# Designing an antibody Fv against a Heimdallarchaeum NIPSNAP domain-containing protein

The target is a NIPSNAP domain-containing protein from Heimdallarchaeum.

Target sequence: MSKKPGIYYIVMFDWPEEVSSELSKKVREFHELVEKALWIREIVAASGGIGIGATSIWLFWLQDYTDLNKLLRSEEEISKFYHEWTKEMQNVETMVREEVIFV

Starting Fv, with heavy and light chains each numbered sequentially: VH: EVQLVESGGGLVQPGGSLRLSCAASGYTFPIKFMNWVRQAPGKGLEWVGDIKFSSGTANYNQNFKDRFTISRDKSKNTAYLQMNSLRAEDTAVYYCARPSQERRYSLALAYWGQGTLVTVSS VL: DIQMTQSPSSLSASVGDRVTITCRASESISSGLISNLNWFQQKPGKAPKLLIYSASSLQSGVPSRFSGSGSGTDFTLTISSLQPEDFATYYCHQDKLSTSAFGQGTKVEIK

Predicted structure:
Amino acid sequence: MSKKPGIYYIVMFDWPEEVSSELSKKVREFHELVEKALWIREIVAASGGIGIGATSIWLFWLQDYTDLNKLLRSEEEISKFYHEWTKEMQNVETMVREEVIFV
Amino acid sequence: EVQLVESGGGLVQPGGSLRLSCAASGYTFPIKFMNWVRQAPGKGLEWVGDIKFSSGTANYNQNFKDRFTISRDKSKNTAYLQMNSLRAEDTAVYYCARPSQERRYSLALAYWGQGTLVTVSS
Amino acid sequence: DIQMTQSPSSLSASVGDRVTITCRASESISSGLISNLNWFQQKPGKAPKLLIYSASSLQSGVPSRFSGSGSGTDFTLTISSLQPEDFATYYCHQDKLSTSAFGQGTKVEIK
Repeated sequence: MSKKPGIYYIVMFDWPEEVSSELSKKVREFHELVEKALWIREIVAASGGIGIGATSIWLFWLQDYTDLNKLLRSEEEISKFYHEWTKEMQNVETMVREEVIFV
Repeated sequence: EVQLVESGGGLVQPGGSLRLSCAASGYTFPIKFMNWVRQAPGKGLEWVGDIKFSSGTANYNQNFKDRFTISRDKSKNTAYLQMNSLRAEDTAVYYCARPSQERRYSLALAYWGQGTLVTVSS
Repeated sequence: DIQMTQSPSSLSASVGDRVTITCRASESISSGLISNLNWFQQKPGKAPKLLIYSASSLQSGVPSRFSGSGSGTDFTLTISSLQPEDFATYYCHQDKLSTSAFGQGTKVEIK
């Protein structure tokens, strides 16, 4: 049974100039929570490269906008970690794109 | 129903190679992680490694990293365990196992195959 | 790698007994909301069966006489009233991201 097309939630950001051990630990804890949230299909993290804009990207592959609300606006503890994470990062920009399926 | 079926076990001489397969069926959605676990006769369970199906990135128990390689074929819902330079101590039943999608924040291995026996003997 | 140590290695018990098995991790396996500790039961010739996930959550279809507790490095599996079908080997298992390990097992035998 094929998986229905999903959405990509993309967070572009820069790390702060100073990264404390506490911040590093919190980011690792957030990443672990994301990987263990089976309703998040995938996370892709990338950094560096060529181009204009923030140097880091985290892409969340989600099923639909209901799952996006779980990440952004729900009472789920993952939403609290998400907001703490983005609050600590710099130059945060977000976008949503819908998955394109080629047959 | 979710099913995991291992295959490819058998008798092999020390120094030989063998590739095991783990075919998954029952639900047609992205497998996030698949695990290999082995059990030598009369011994406990030993984690061999896992693979993230989306990226193909594998993690290994340090004891096996140089001799064993885990891979997958997403189109077949199948994971593979390539074992090289086999030794007598690699004799074991090899299981594949995966998490249930019903868990919120858990990768606990809810589904197990029947196991396939690998015997390394001259 | 994170080492998992179970205690005892084996025990003898009678039907109706309360059985307690402990598991210790070499470093904390609890992180935020996550307790990366699971318990498995295995009978001879069969694949392991998941009993407890996330330290204390009961797997579907598992009798309520099984319970789990603990956090950080110290975890406990309890069988409140041992039944004939509970004579088996029990394993704790940690699944912290990028790493996984089983305890050495605890064999529960009829007295």

All structures and binding outcomes here are computed predictions, and none has been measured.

## Round 1

Changing heavy serine 54 to aspartate and light leucine 33 to phenylalanine is predicted to strengthen binding. In CDR-H2, Ser54 hydrogen-bonds to target Glu42, whereas Asp54 lies against target Arg41 and Trp61, a plausible place for a negative charge. In CDR-L1, the leucine touches only target Glu77, while the larger ring also reaches target Leu33 and Phe81. Either swap could account for the gain, and both carry forward in what becomes the current lead.

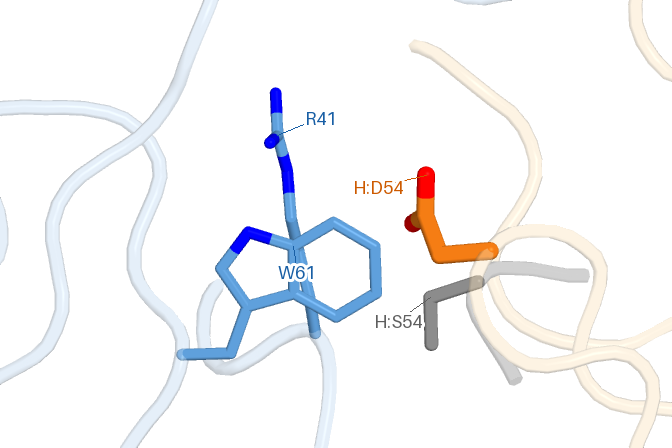
Heavy serine 54 to aspartate near target Arg41 and Trp61, with the old binder laid onto the new pose; old side chains are gray, new ones orange and target residues blue. Dashes in these pictures mark polar contacts in a single prediction; a bond that most other predictions lack is treated as absent in the text.

## Round 2

With heavy lysine 52 to arginine, computed binding goes down. Lys52 forms salt bridges with target Glu35 and Glu42. Arginine keeps the bridge to Glu35 but only rests against Glu42, and heavy Ser55 loses its packing on that glutamate. The charge is the same, so the bulkier, flat end of arginine may fit this spot less well. Lysine stays.

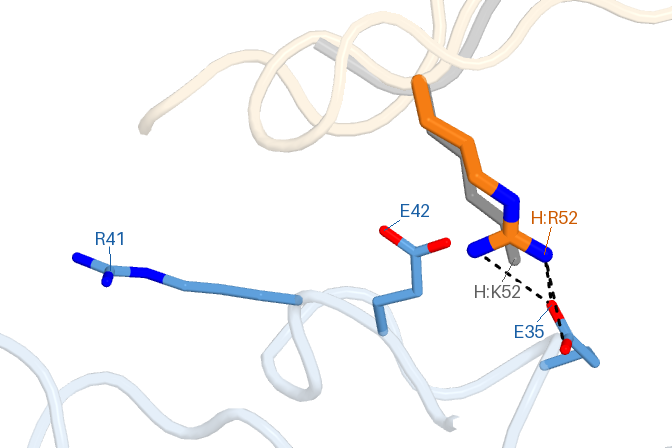
Heavy lysine 52 to arginine, with target Glu35, Arg41 and Glu42.

## Round 3

Swapping heavy leucine 107 to isoleucine and light asparagine 36 to leucine makes the design far less likely to bind, by the model. No reliable pose emerges. In the current lead, heavy Leu107 in CDR-H3 packs against target Lys36 and Leu38, and light Asn36 hydrogen-bonds to target Glu32 and Lys36. A leucine side chain cannot make those bonds, although isoleucine's different branching could also contribute. Both swaps are dropped.

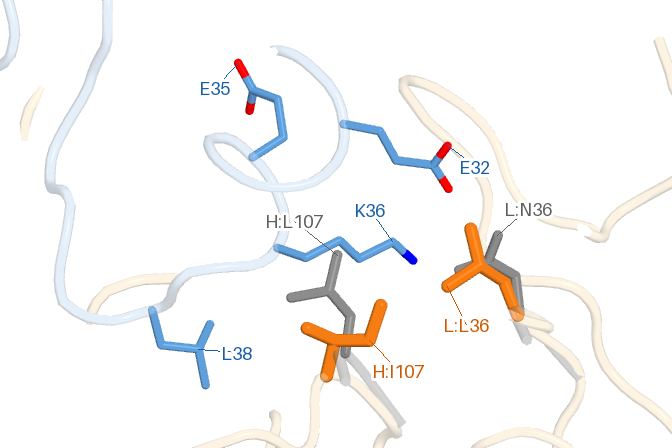
Heavy leucine 107 to isoleucine and light asparagine 36 to leucine, laid onto the earlier pose beside target Glu32, Glu35, Lys36 and Leu38.

## Round 4

Heavy serine 55 to arginine together with heavy proline 99 to valine is predicted to weaken binding. Arg55 replaces a hydrogen bond to target Glu42 with a salt bridge, and position 99 only grazes target Leu38 either way. Heavy Arg104 picks up contacts, but heavy Lys32, Lys52 and Tyr105 lose some with target Glu35, Glu42 and Leu33, respectively. These losses may outweigh the new bridge, and the current lead stands.

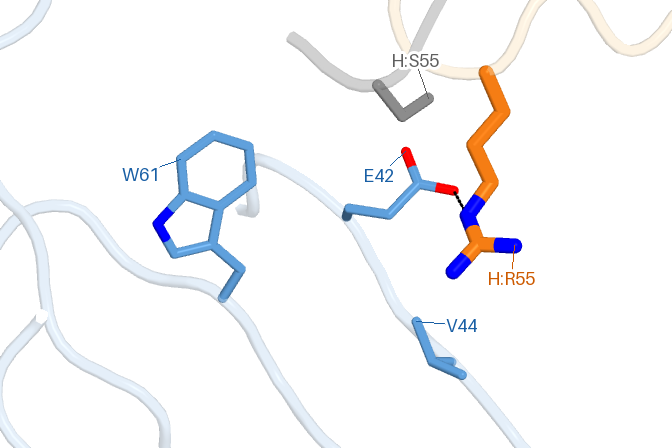
Heavy serine 55 to arginine, with target Glu42, Val44 and Trp61.

## Round 5

Computed binding falls sharply with light aspartate 95 to asparagine. Asp95, in CDR-L3, holds target Lys36 through a salt bridge and a backbone hydrogen bond. Asparagine is nearly the same shape but uncharged, and the model can no longer place the Fv with confidence. This lone swap suggests that the charge pair is an anchor, so aspartate stays.

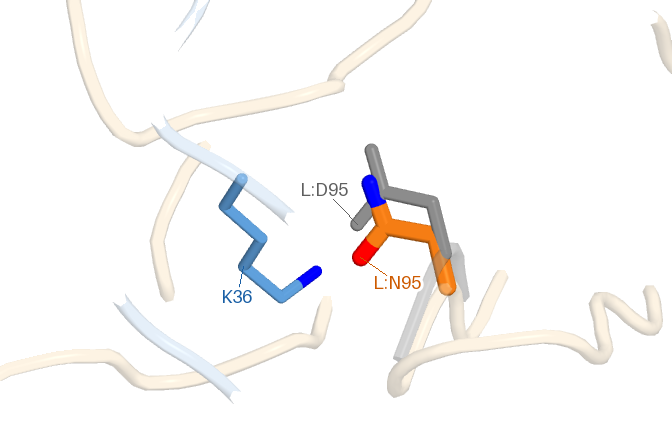
Light aspartate 95 to asparagine, with target Lys36.

## Round 6

The variant with heavy lysine 52 to leucine and light phenylalanine 33 to leucine is predicted to bind much more weakly. It has no dependable pose. Leucine at heavy 52 cannot form salt bridges with target Glu35 and Glu42, and light 33 returns to a residue that earlier missed target Leu33 and Phe81. The starting design docks with that light-chain leucine, which makes the lost charge the likelier cause. Neither swap is kept.

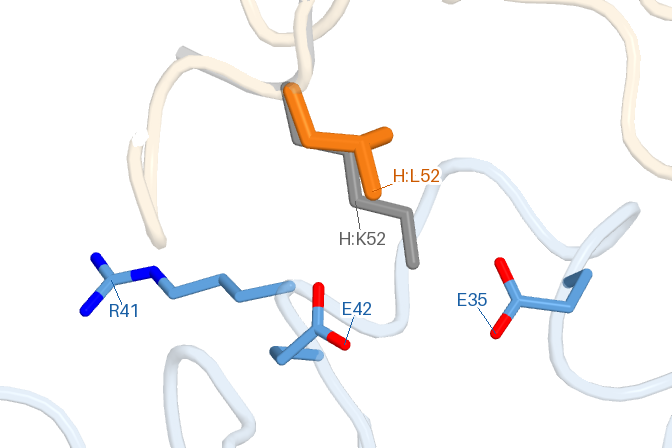
Heavy lysine 52 to leucine, laid onto the earlier pose beside target Glu35, Arg41 and Glu42.

## Round 7

Light serine 31 to methionine plus light phenylalanine 33 to tyrosine is predicted to be strongly deleterious. The model finds no convincing pose. Methionine removes the hydroxyl that bonds to target Glu32, while tyrosine adds one where the ring meets target Leu33, Glu77 and Phe81. Either change could disturb CDR-L1, and both are set aside.

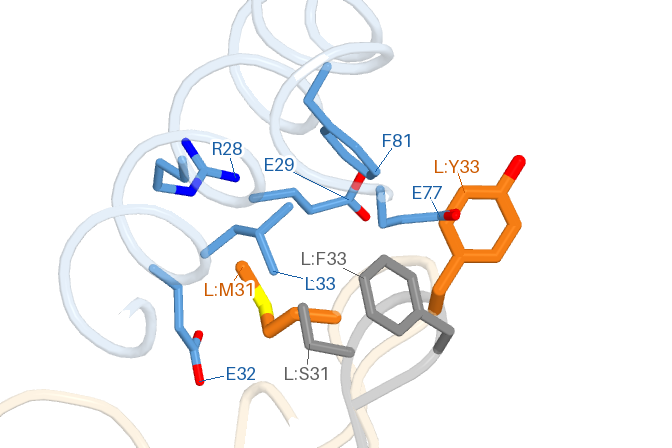
Light phenylalanine 33 to tyrosine and serine 31 to methionine, with target Arg28, Glu29, Glu32, Leu33, Glu77 and Phe81.

## Round 8

Heavy serine 100 to asparagine leaves the design less likely to bind, by the model. Both residues merely brush target Leu38 from CDR-H3, so direct contacts do not explain the result. Heavy Lys32 does lose its hydrogen bond to the backbone of target Glu35, hinting at an indirect shift. Serine stays.

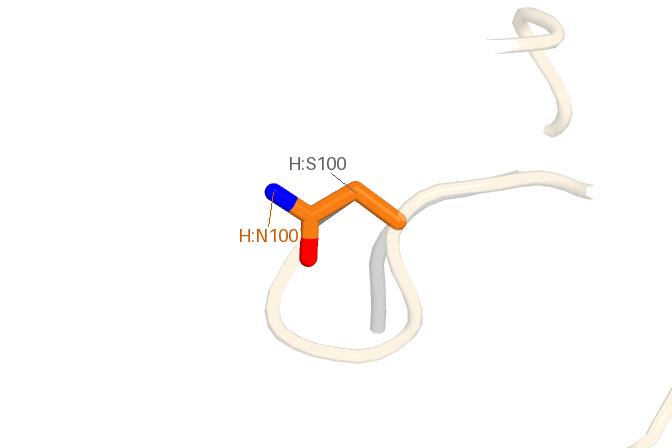
Heavy serine 100 to asparagine, with no target residue close enough to draw.

## Round 9

With light isoleucine 34 to leucine, computed binding goes up. In the current lead, this CDR-L1 isoleucine packs against target Leu33 and Lys36. Leucine keeps those contacts and also reaches target Glu32. Moving the branch farther from the backbone seems to suit the surface of this helix, and the variant becomes the current lead.

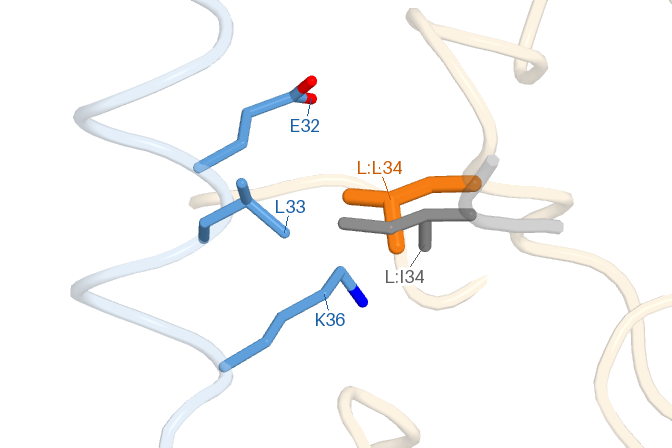
Light isoleucine 34 to leucine, with target Glu32, Leu33 and Lys36.

## Round 10

Heavy aspartate 54 to leucine is predicted to weaken binding. In the current lead, Asp54 packs against target Lys3, Arg41 and Trp61 and forms salt bridges with the lysine and arginine. Leucine still touches Arg41 and Trp61 but loses the bridges, and heavy Lys32, Lys52 and Tyr105 also shed contacts. Packing alone appears insufficient at this basic patch, so aspartate is retained.

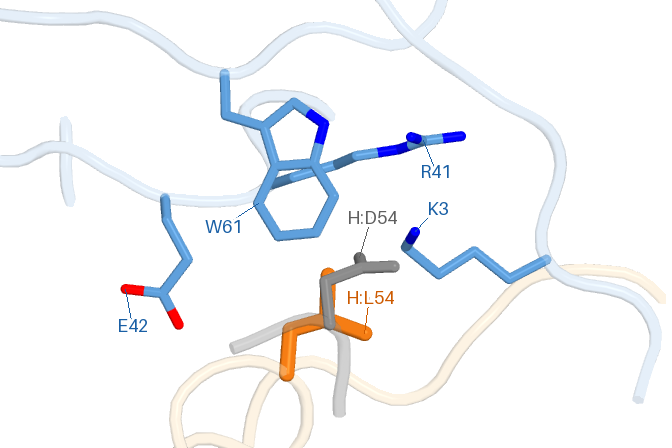
Heavy aspartate 54 to leucine, with target Lys3, Arg41, Glu42 and Trp61.

## Round 11

Combining heavy lysine 52 to arginine with heavy aspartate 54 to serine lowers computed binding. This time Arg52 bridges both target Glu35 and Glu42, though it no longer packs on Glu42. Ser54 trades the salt bridges with target Lys3 and Arg41 for a hydrogen bond to Glu42. Heavy Lys32 also loses its bonds to the backbone of target Val34 and Ala37. Both swaps may contribute, and neither carries forward.

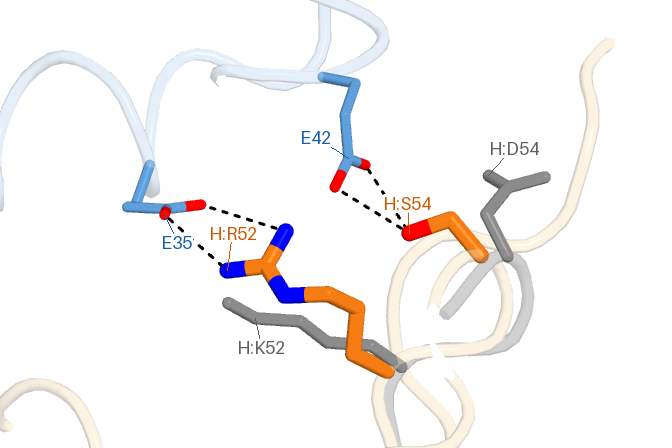
Heavy lysine 52 to arginine and aspartate 54 to serine near target Glu35 and Glu42, with the old binder laid onto the new pose.

## Round 12

Heavy arginine 103 to glutamate with light serine 98 to arginine is predicted to be beneficial. The positions lie in CDR-H3 and CDR-L3, and neither has a steady contact with the target before or after. The contacts therefore leave the gain unexplained, though loop shape or longer-range charge effects could play a part. Both swaps join the current lead.

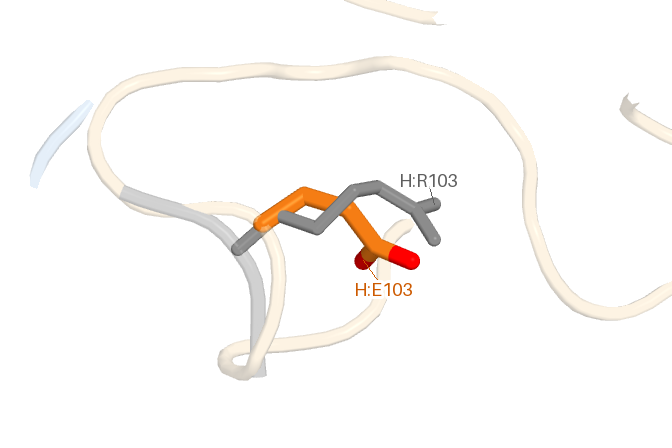
Heavy arginine 103 to glutamate, with no target residue near enough to show.

## Round 13

After heavy lysine 52 to leucine and light glycine 32 to asparagine, the Fv is predicted to bind far more weakly. Leu52 touches target Glu42 but cannot bridge to it or to Glu35. Light Gly32 makes a backbone hydrogen bond to target Glu29, which asparagine scarcely reaches, and neighboring light Ser31 loses its bond to target Glu32. With polar contacts lost on both chains, the cause cannot be assigned to one swap. The current lead is unchanged.

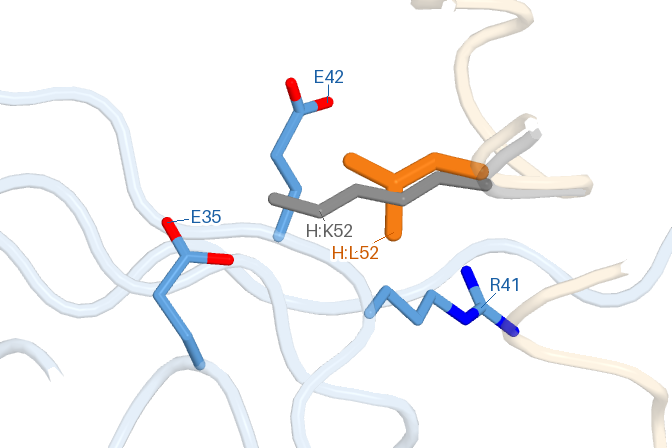
Heavy lysine 52 to leucine, with target Glu35, Arg41 and Glu42.

## Round 14

Light phenylalanine 33 to methionine and light asparagine 36 to glutamate together send computed binding steeply down. Methionine keeps contact with target Glu77 but misses target Leu33 and Phe81. Glu36 gains a salt bridge with target Lys36, yet places a negative charge beside target Glu32, to which asparagine hydrogen-bonds. Repulsion and thinner packing are both plausible causes, and the pair is dropped.

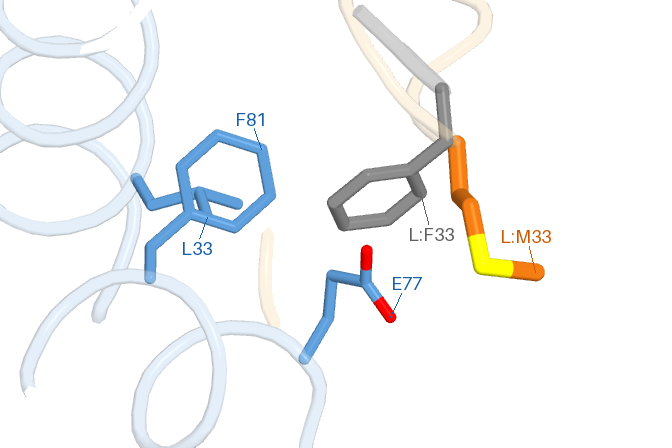
Light phenylalanine 33 to methionine, with target Leu33, Glu77 and Phe81.

## Round 15

Heavy phenylalanine 33 to tyrosine with light phenylalanine 33 to proline makes the design more likely to bind, by the model. In CDR-H1, the phenylalanine packs on target Leu38, whereas tyrosine hydrogen-bonds to the side chain and backbone of target Glu35. Light Pro33 still contacts target Leu33, Glu77 and Phe81, so that patch does not appear to need an aromatic ring.

Heavy Glu103 now settles against target Ala37 and Leu38 and bonds to the Leu38 backbone, while heavy Arg104 loses a salt bridge with target Glu76. The swaps' separate contributions are unknown, and both are kept.

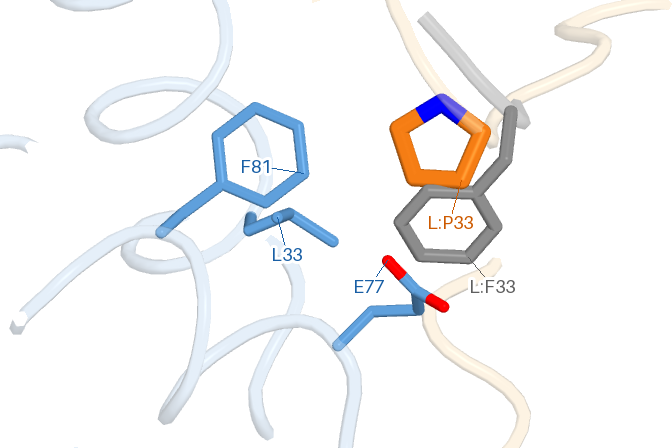
Light phenylalanine 33 to proline, with target Leu33, Glu77 and Phe81.

## The final design

The round 15 design is the best overall. It has a confidently modelled interface and is predicted to bind much more tightly than the starting Fv. It carries heavy Tyr33, Asp54 and Glu103, and light Pro33, Leu34 and Arg98.

Final sequence: VH: EVQLVESGGGLVQPGGSLRLSCAASGYTFPIKYMNWVRQAPGKGLEWVGDIKFDSGTANYNQNFKDRFTISRDKSKNTAYLQMNSLRAEDTAVYYCARPSQEERYSLALAYWGQGTLVTVSS VL: DIQMTQSPSSLSASVGDRVTITCRASESISSGPLSNLNWFQQKPGKAPKLLIYSASSLQSGVPSRFSGSGSGTDFTLTISSLQPEDFATYYCHQDKLRTSAFGQGTKVEIK

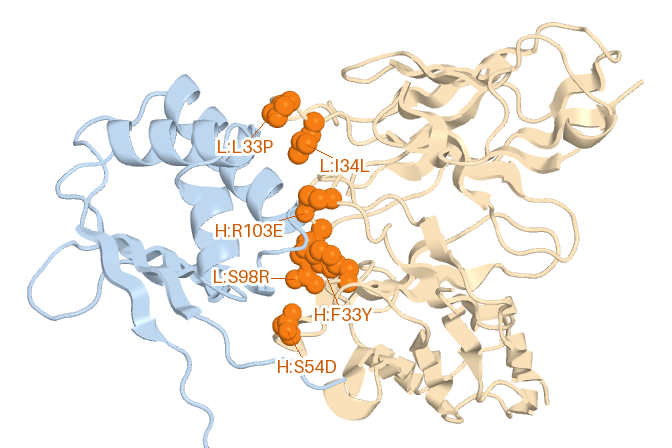
The final complex, with the target pale blue, the binder pale orange and side chains that differ from the start as orange spheres.

## What this target wants from a binder

The predictions favor matched charges across the target's helix and neighboring strands. Light Asp95 pairs with target Lys36, heavy Lys52 with target Glu35 and Glu42, and heavy Asp54 with target Lys3 and Arg41. Single swaps support each of these choices.

Hydrogen-bonding residues surround those anchors. Light Ser31 and Asn36 meet target Glu32, heavy Tyr33 meets target Glu35, and heavy Ser55 meets target Glu42. Heavy Lys32 bonds to the target backbone between Val34 and Ile40.

For packing, the predictions favor leucine at light 34 against the helix, and a ring at light 33 that reaches target Leu33 and Phe81, as phenylalanine and proline do. Heavy Tyr105 adds packing on target Leu33, Ala37 and Ile78, though it is never varied.

The clearest things to avoid are neutralizing light 95 or heavy 54 and replacing heavy Lys52, even with arginine. Paired swaps also caution against a hydrophobic or acidic residue at light 36 and larger residues at light 31 and 32. A new salt bridge does not guarantee better predicted binding when nearby contacts are lost.